Designing an antibody against an archaeal dephospho-CoA kinase

A leucine, followed in the chain by a tyrosine and a lysine, stands out among the many charged residues on one face of GTP-dependent dephospho-CoA kinase from Pyrobaculum arsenaticum. This enzyme is our target, and the binder is an antibody Fv. Every structure and binding effect described here is computed, not measured.

Target: MTCYKLSRRRDLFAFPYPLTVWRDPPRSVEVVRDFVESYDIRHIYTVGDVVTRNFLEYGLAPTSVAVDEKTRRGIKVEGLGLYKRVIRVNNPPGYITEEAWAAVEEAVEGGVLIKVDGEEDMLSLAFIKLAPPRSVVAYGHYLGALVAIPVDWYRDSILRLFNYLEQCQQKA

Starting design: VH: EVQLLESGGDLVQPGGSLRLSCAASGFTFSSYAMSWVRQAPGKGLEWVSAISGSGGRTYYADSVKGRFTISRDNSQNTLYLQMNSLRVEDTAVYICAKDWMYFYDYFDYWGQGTLVTVSS VL: DIQMTQSPSSLSASVGDRVTITCRASQGISSWLAWFQQKPGKAPKSLIYAASKLEDKVPTQFSGSGSGTDFTLTISSLQPEDFATYYCQQYYDYPYTFGGGTKVEIK

The predicted pose of the binder on its target:
Amino acid sequence: MTCYKLSRRRDLFAFPYPLTVWRDPPRSVEVVRDFVESYDIRHIYTVGDVVTRNFLEYGLAPTSVAVDEKTRRGIKVEGLGLYKRVIRVNNPPGYITEEAWAAVEEAVEGGVLIKVDGEEDMLSLAFIKLAPPRSVVAYGHYLGALVAIPVDWYRDSILRLFNYLEQCQQKA
Amino acid sequence: EVQLLESGGDLVQPGGSLRLSCAASGFTFSSYAMSWVRQAPGKGLEWVSAISGSGGRTYYADSVKGRFTISRDNSQNTLYLQMNSLRVEDTAVYICAKDWMYFYDYFDYWGQGTLVTVSS
Amino acid sequence: DIQMTQSPSSLSASVGDRVTITCRASQGISSWLAWFQQKPGKAPKSLIYAASKLEDKVPTQFSGSGSGTDFTLTISSLQPEDFATYYCQQYYDYPYTFGGGTKVEIK
């Protein structure tokens, strides 16, 4: 049973890890497209409503996505009908709950829309842990950049962030 | 509704050339990789070629490499297969297939196909 | 290239029978395998993706299982409309390759 809760060093979770793209869409999406085509990336996972909308709008459809659809008023994510399986999970701020973790385990195999009741941002860590080789996990940085993590090169470095999480209580 | 409509199949002699087209509608064409798959009469399916959504990456089966060229025109929502130096063993129904995603996943939609016959 | 070995090449069965078709990959492909149904004169139709996930509107008698190198398509109770040829396809790496097909015929 896997569940995590953010405990300390929130600043490290906000660090703009490579690749960080300091451009507005569509240019931000174009940079990721060039990268994924140059390095034979096979899977893209997006976490967050804005990043997901931008990837869908500018023609770089992700393999699976996680959104909460409640984070920002007026933000509408078109094209979510691409995803043949929808999984709803509860995920409080600062957590990766058991059900969210299980949803990501399924989502890394493709075709999943995870709808999060709560906050989805911590699911990026689960995607980075669980994604197969030749994957990119993309999420938004609070300062407005796009962060796109190629797991083959940076998974181990990013997974050090788990040292600053606590495991949740075991309760089924 | 996703639709894929192939055209350009014909009878040609060995060594000849032919260009196939696949008109796509019902989806954002540039967001998806596309493939050609062929099926010889009475035989199974054989993947022929794929192209990324942007057209920046192309892939070919060994049996057609150097003779066939896949391309796409995203402004016209059309996929192409240029077939040169045709051989009798290239005789097949050629089917346009849409990948599920931007990259090279499985094919969620298929066209009806267009018949290419290579014979003397 | 990843070779897909599908068996049997054909089988005869009656309505209501349980049918099992297997595919073996020449190397590990995780769960990146799809199953397709094709009826004579028709385009293939996707049934299963990611080895075990049912496509939208596919009847529940179809199921898939397996991971790594060994994969199975099961039809739990064969219906009249299920007589067709079935193909597996790996989408782990290019060139994408298909199994040789399994023709399911009425007994």

Numbering is sequential along each chain. Binder residues carry VH or VL, and unprefixed residues are the target's.

The first candidate changes S to T at VH position 31 and Y to W at VL position 92. The starting design has no reliable placement on the target, so neither old residue has contacts to read. Predicted affinity after these changes: unchanged, and equally poor. The antibody still finds no convincing position, and the start remains the current lead.

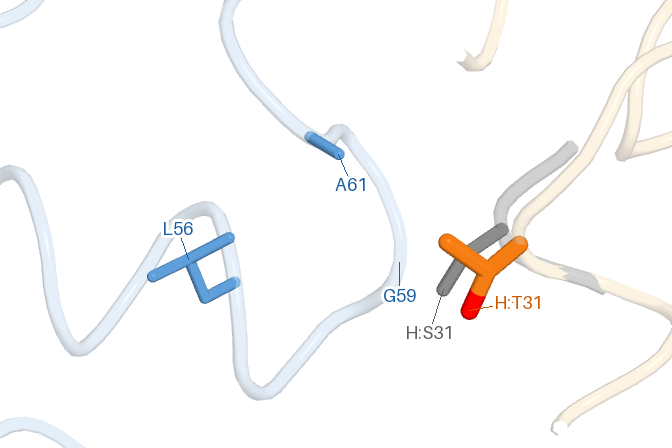
S to T at VH position 31 near L56, G59 and A61, with the old side chain gray, the new one orange and target residues blue. Only one of the repeated predictions is pictured each time, with dashes for its possible hydrogen bonds; the text follows the consensus of the predictions, so the two can differ.

The next candidate changes D to G at VH position 105 and S to R at VL position 30, again with no earlier contacts to consult. When you put these into the binder, predicted affinity rises sharply, and this becomes the current lead. VL R30 forms a salt bridge with E109, while VH G105 makes no lasting contact. The new charge pair may help, as may losing an acid or freeing the VH loop, but their effects cannot be separated.

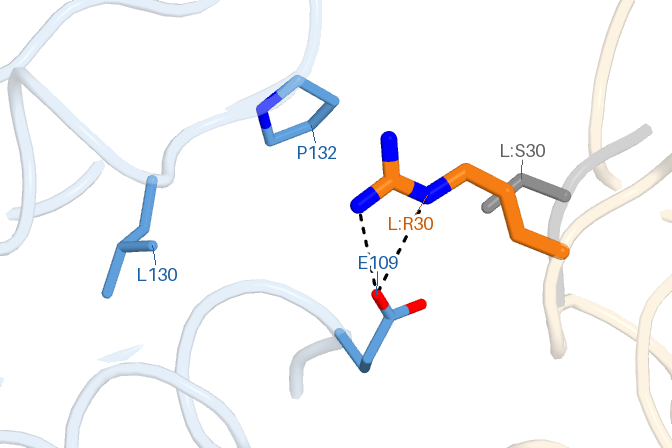
S to R at VL position 30, with E109, L130 and P132.

Now come M to F at VH position 101, Y to W at VH position 104 and Y to D at VL position 92. VH M101 rests against T63, L82 and Y83; VH Y104 meets T63 and G110 and hydrogen-bonds to the E109 backbone; VL Y92 grazes R42. Should these changes be made, recognition is predicted to continue much as before, so the lead stays. The phenylalanine adds P62 and G111, the tryptophan hydrogen-bonds to H43 instead of E109, and the aspartate pairs with R134. Losses elsewhere, including the bond from VH Y59 to D40, may offset these gains.

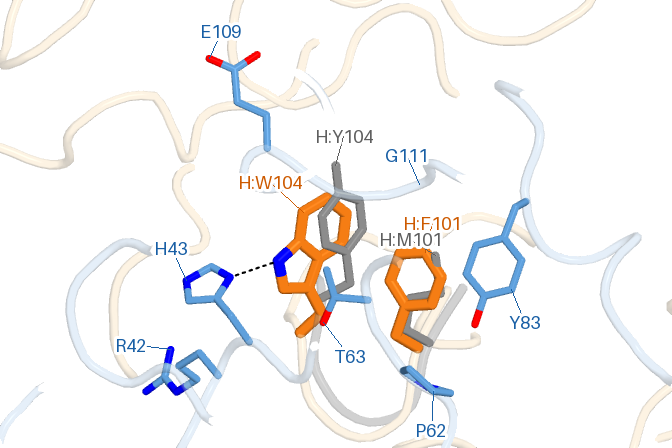
M to F at VH position 101 and Y to W at VH position 104, with H43, T63, Y83 and E109.

Another candidate changes W to S at VH position 100, Y to S at VH position 102 and W to S at VL position 32. VH W100 lies against L82, K84 and G111, VH Y102 against R33, G59 and L60, and VL W32 against H43 and P132. The computed call on three serines: far worse, and they are discarded. Only VH S102 keeps steady contact, through L60 and the A61 backbone. Serine is probably too small to cover what the rings covered, though no single loss can take the blame.

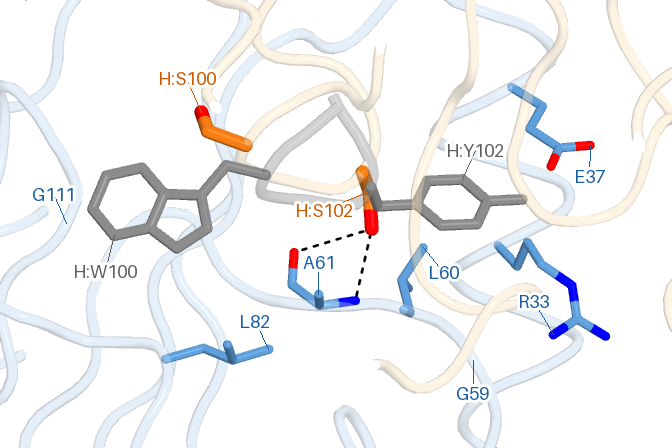
Y to S at VH position 102 and W to S at VH position 100, with R33, L60, A61 and L82.

Next are S to T at VH position 54, M to F at VH position 101 and Y to E at VL position 92. The serine hydrogen-bonds to E37, the methionine touches T63, L82 and Y83, and the tyrosine brushes R42. The set is binding-neutral in the prediction and is not kept. Threonine preserves the E37 bond and phenylalanine spreads further, but glutamate only skims R134. Hydrogen bonds lost by VL W32 and VL Y96 may cancel any benefit.

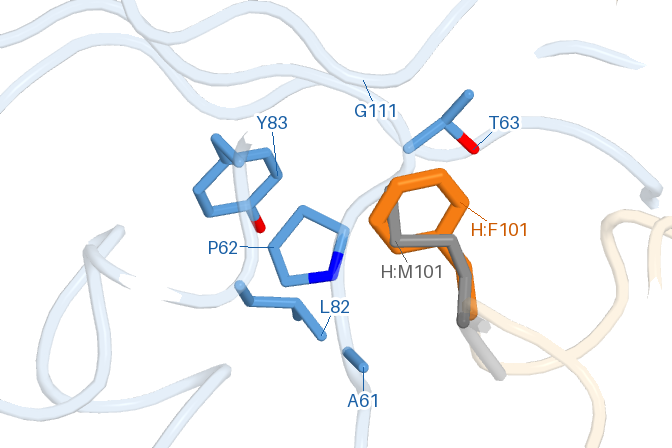
M to F at VH position 101, with P62, T63, L82 and Y83.

A single change follows, F to W at VH position 103, where the old ring leans on E37 and R42. Modelled affinity afterward: about the same, leaving the lead in place. Tryptophan retains only R42, and VH Y102 loses its backbone bond to A61. The larger ring seems tolerated without offering an advantage.

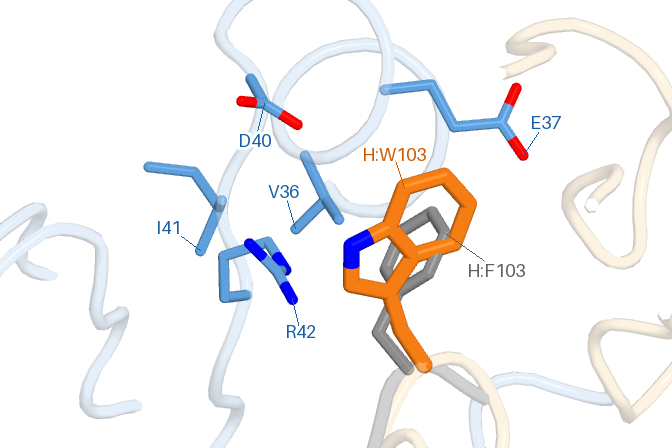
F to W at VH position 103, with E37, D40 and R42.

The following candidate changes K to R at VH position 98, M to F at VH position 101 and Y to N at VL position 92. The lysine has no regular partner, the methionine sits on T63, L82 and Y83, and the tyrosine just reaches R42. With these in the binder, predicted affinity falls, so they are dropped. The arginine grazes L82, the phenylalanine packs as before, and the asparagine makes a backbone hydrogen bond with R42. VH S52, R57 and Y102 each lose a contact with E37 or A61, which may reflect shifted loops.

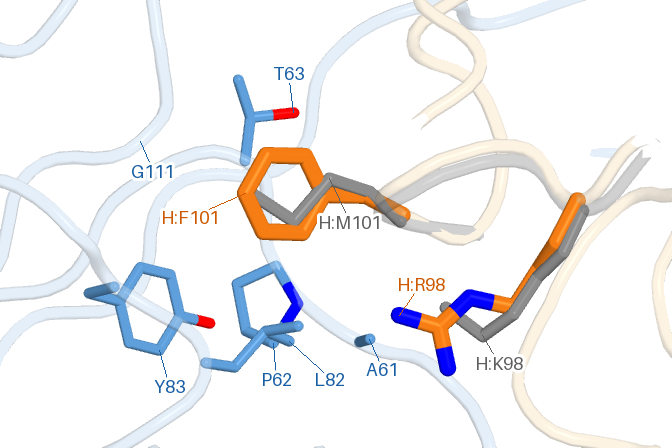
M to F at VH position 101 and K to R at VH position 98, with A61, T63 and L82.

Now take R to K at VH position 57 with Y to E at VL position 92. The arginine pairs with D40 and bonds to the E37 backbone, while the tyrosine hardly meets R42. With both changes made, recognition is expected to improve slightly, and this becomes the current lead. Lysine keeps the D40 salt bridge, and glutamate forms one with R134. An acid plausibly suits this basic patch, although earlier candidates carrying one here brought no net gain.

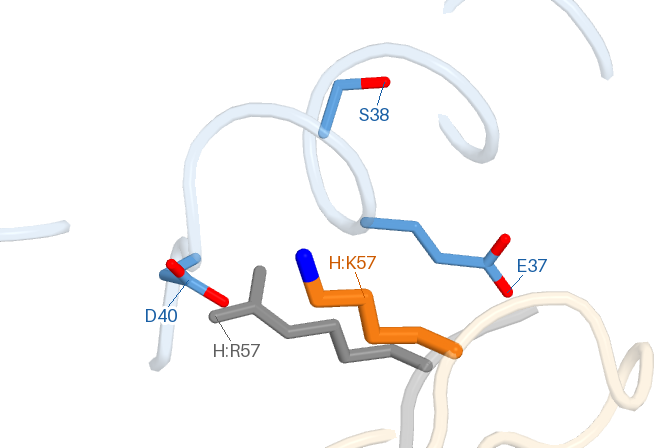
R to K at VH position 57, with E37, S38 and D40.

On this lead, M to F at VH position 101 joins S to T at VL position 31. The methionine still contacts T63, L82 and Y83, and the serine brushes E109. The predicted call: no real difference, so neither is kept. Threonine likewise brushes E109, and phenylalanine's added reach to P62 and G111 apparently buys little.

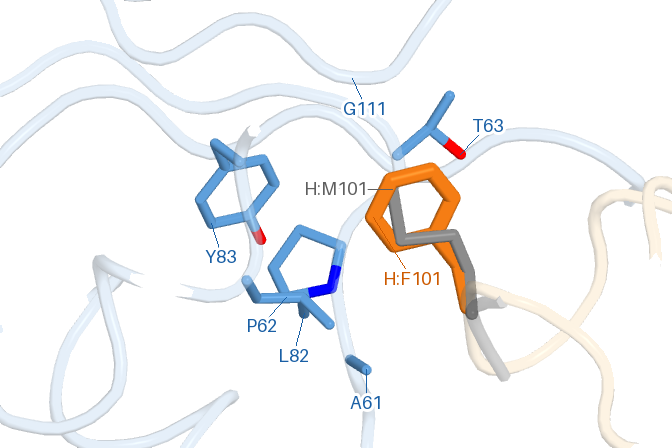
M to F at VH position 101, with P62, Y83 and G111.

Three VH changes come next: A to S at position 50, K to R at position 57 and M to F at position 101. The alanine has no stable contact, the lysine meets E37 and D40, and the methionine occupies its usual patch. Together they are computed to be binding-neutral, and the lead stands. Serine finds no partner, and arginine misses the D40 bridge, perhaps offsetting phenylalanine's broader packing.

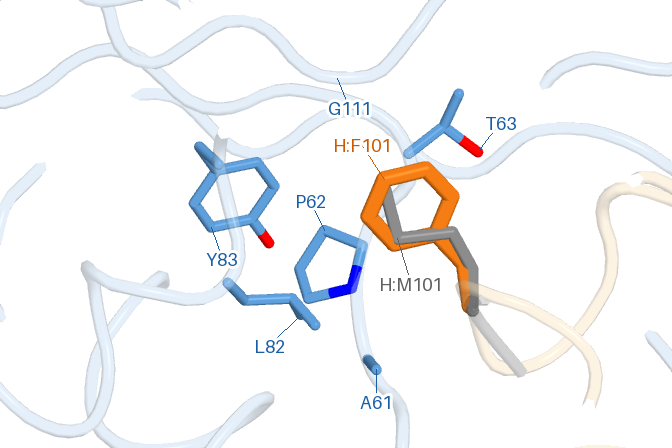
M to F at VH position 101, with T63, L82 and Y83.

Another VH candidate changes S to R at position 30 and K to R at position 57. The serine skims G59, and the lysine touches E37 and pairs with D40. Predicted affinity after the pair: essentially unchanged, as is the lead. VH R30 bonds to the E57 backbone, and VH R57 keeps the bridge while bonding to the E37 backbone. The contacts do not explain why these additions bring nothing.

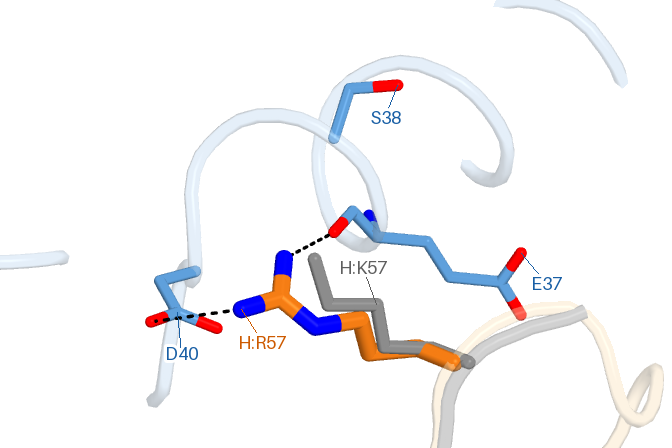
K to R at VH position 57, with E37, S38 and D40.

Staying in VH, consider T to K at position 28, S to R at position 30 and M to F at position 101. The threonine has no steady partner, the serine grazes G59, and the methionine lies on T63, L82 and Y83. When you put these in, predicted affinity rises slightly, making this the current lead. VH K28 hydrogen-bonds to the E57 backbone, VH R30 only grazes G59, and VH F101 adds P62 and G111. Lysine's longer reach may contribute, but no candidate tests it alone.

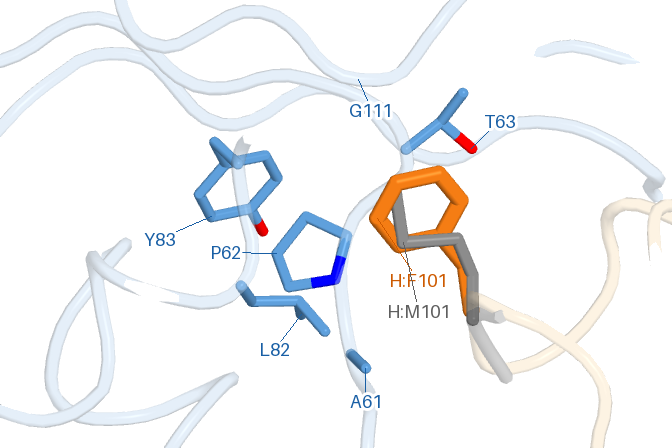
M to F at VH position 101, with P62, T63 and G111.

Then comes Y to W at VH position 102. The tyrosine contacts R33, G59 and L60, hydrogen-bonds to E37, and pairs its backbone with that of A61. Should this change be made, modelled recognition will continue about unaltered, so tyrosine stays. Tryptophan keeps the backbone bond and trades E37 and G59 for V36 and I44, so greasy packing may compensate for the lost hydroxyl.

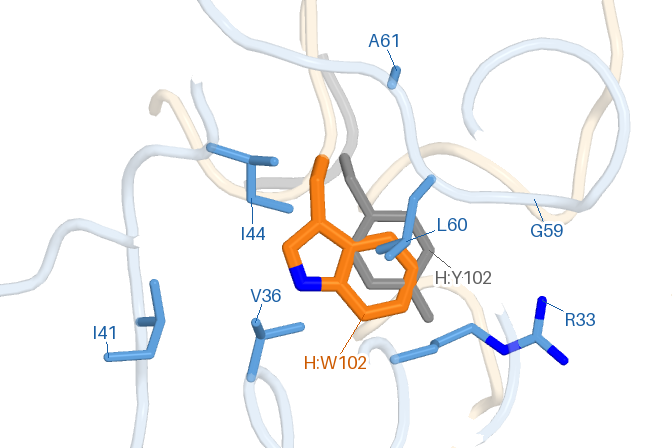
Y to W at VH position 102, with R33, V36, I44 and L60.

A further candidate restores starting residues in VH: K to T at position 28, R to S at position 30 and K to R at position 57. The outgoing residues respectively bond to the E57 backbone, brush G59 and pair with D40. The computed call: slightly worse, and the lead is retained. Threonine loses the E57 bond, serine still brushes G59, and arginine regains the E37 backbone bond. This fits a small contribution from VH K28 without proving it.

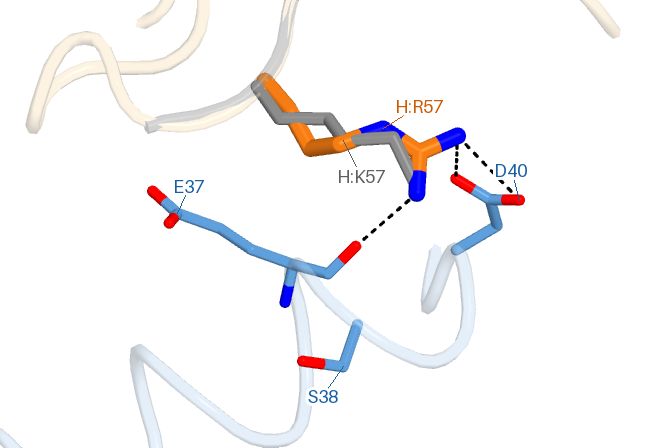
K to R at VH position 57, beside E37, S38 and D40.

The best design overall is therefore the twelfth candidate, predicted to bind far better than the start. It carries VH K28, R30, K57, F101 and G105, with VL R30 and E92.

Final design: VH: EVQLLESGGDLVQPGGSLRLSCAASGFKFRSYAMSWVRQAPGKGLEWVSAISGSGGKTYYADSVKGRFTISRDNSQNTLYLQMNSLRVEDTAVYICAKDWFYFYGYFDYWGQGTLVTVSS VL: DIQMTQSPSSLSASVGDRVTITCRASQGIRSWLAWFQQKPGKAPKSLIYAASKLEDKVPTQFSGSGSGTDFTLTISSLQPEDFATYYCQQYEDYPYTFGGGTKVEIK

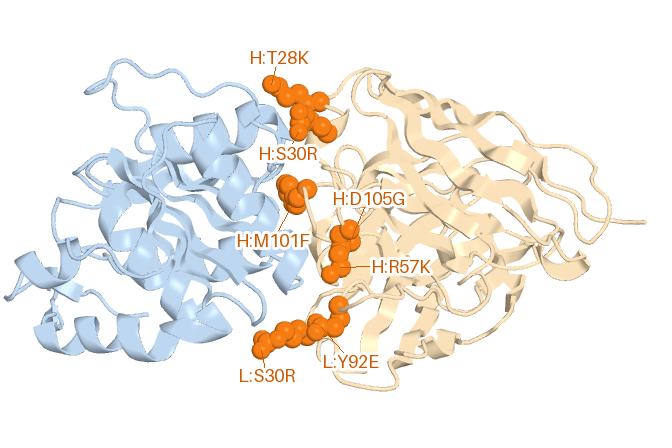
The final complex, with the target pale blue, the binder pale orange and side chains that differ from the start as orange spheres.

The predictions favor an aromatic core at VH positions 100 to 104, covering L82, Y83, T63, L60 and R42, with VL W32 against H43 and P132. Methionine serves about as well at VH position 101. Around this core they favor small hydrogen-bonding residues at VH positions 52 and 54 for E37, and complementary charges: VH K57 for D40, VL K53 for E109, VL E55 and D56 for K84, and VL D93 for R42 and R134.

They also favor keeping VH G105 and VL R30 together, although that arginine ends up against P133 rather than E109. VH K28 and VL E92 have weaker support, and the latter's salt bridge does not appear in the final complex. Enlarging the core rings to tryptophan brings no predicted gain, and the clearest thing to avoid is replacing several of them with small polar side chains.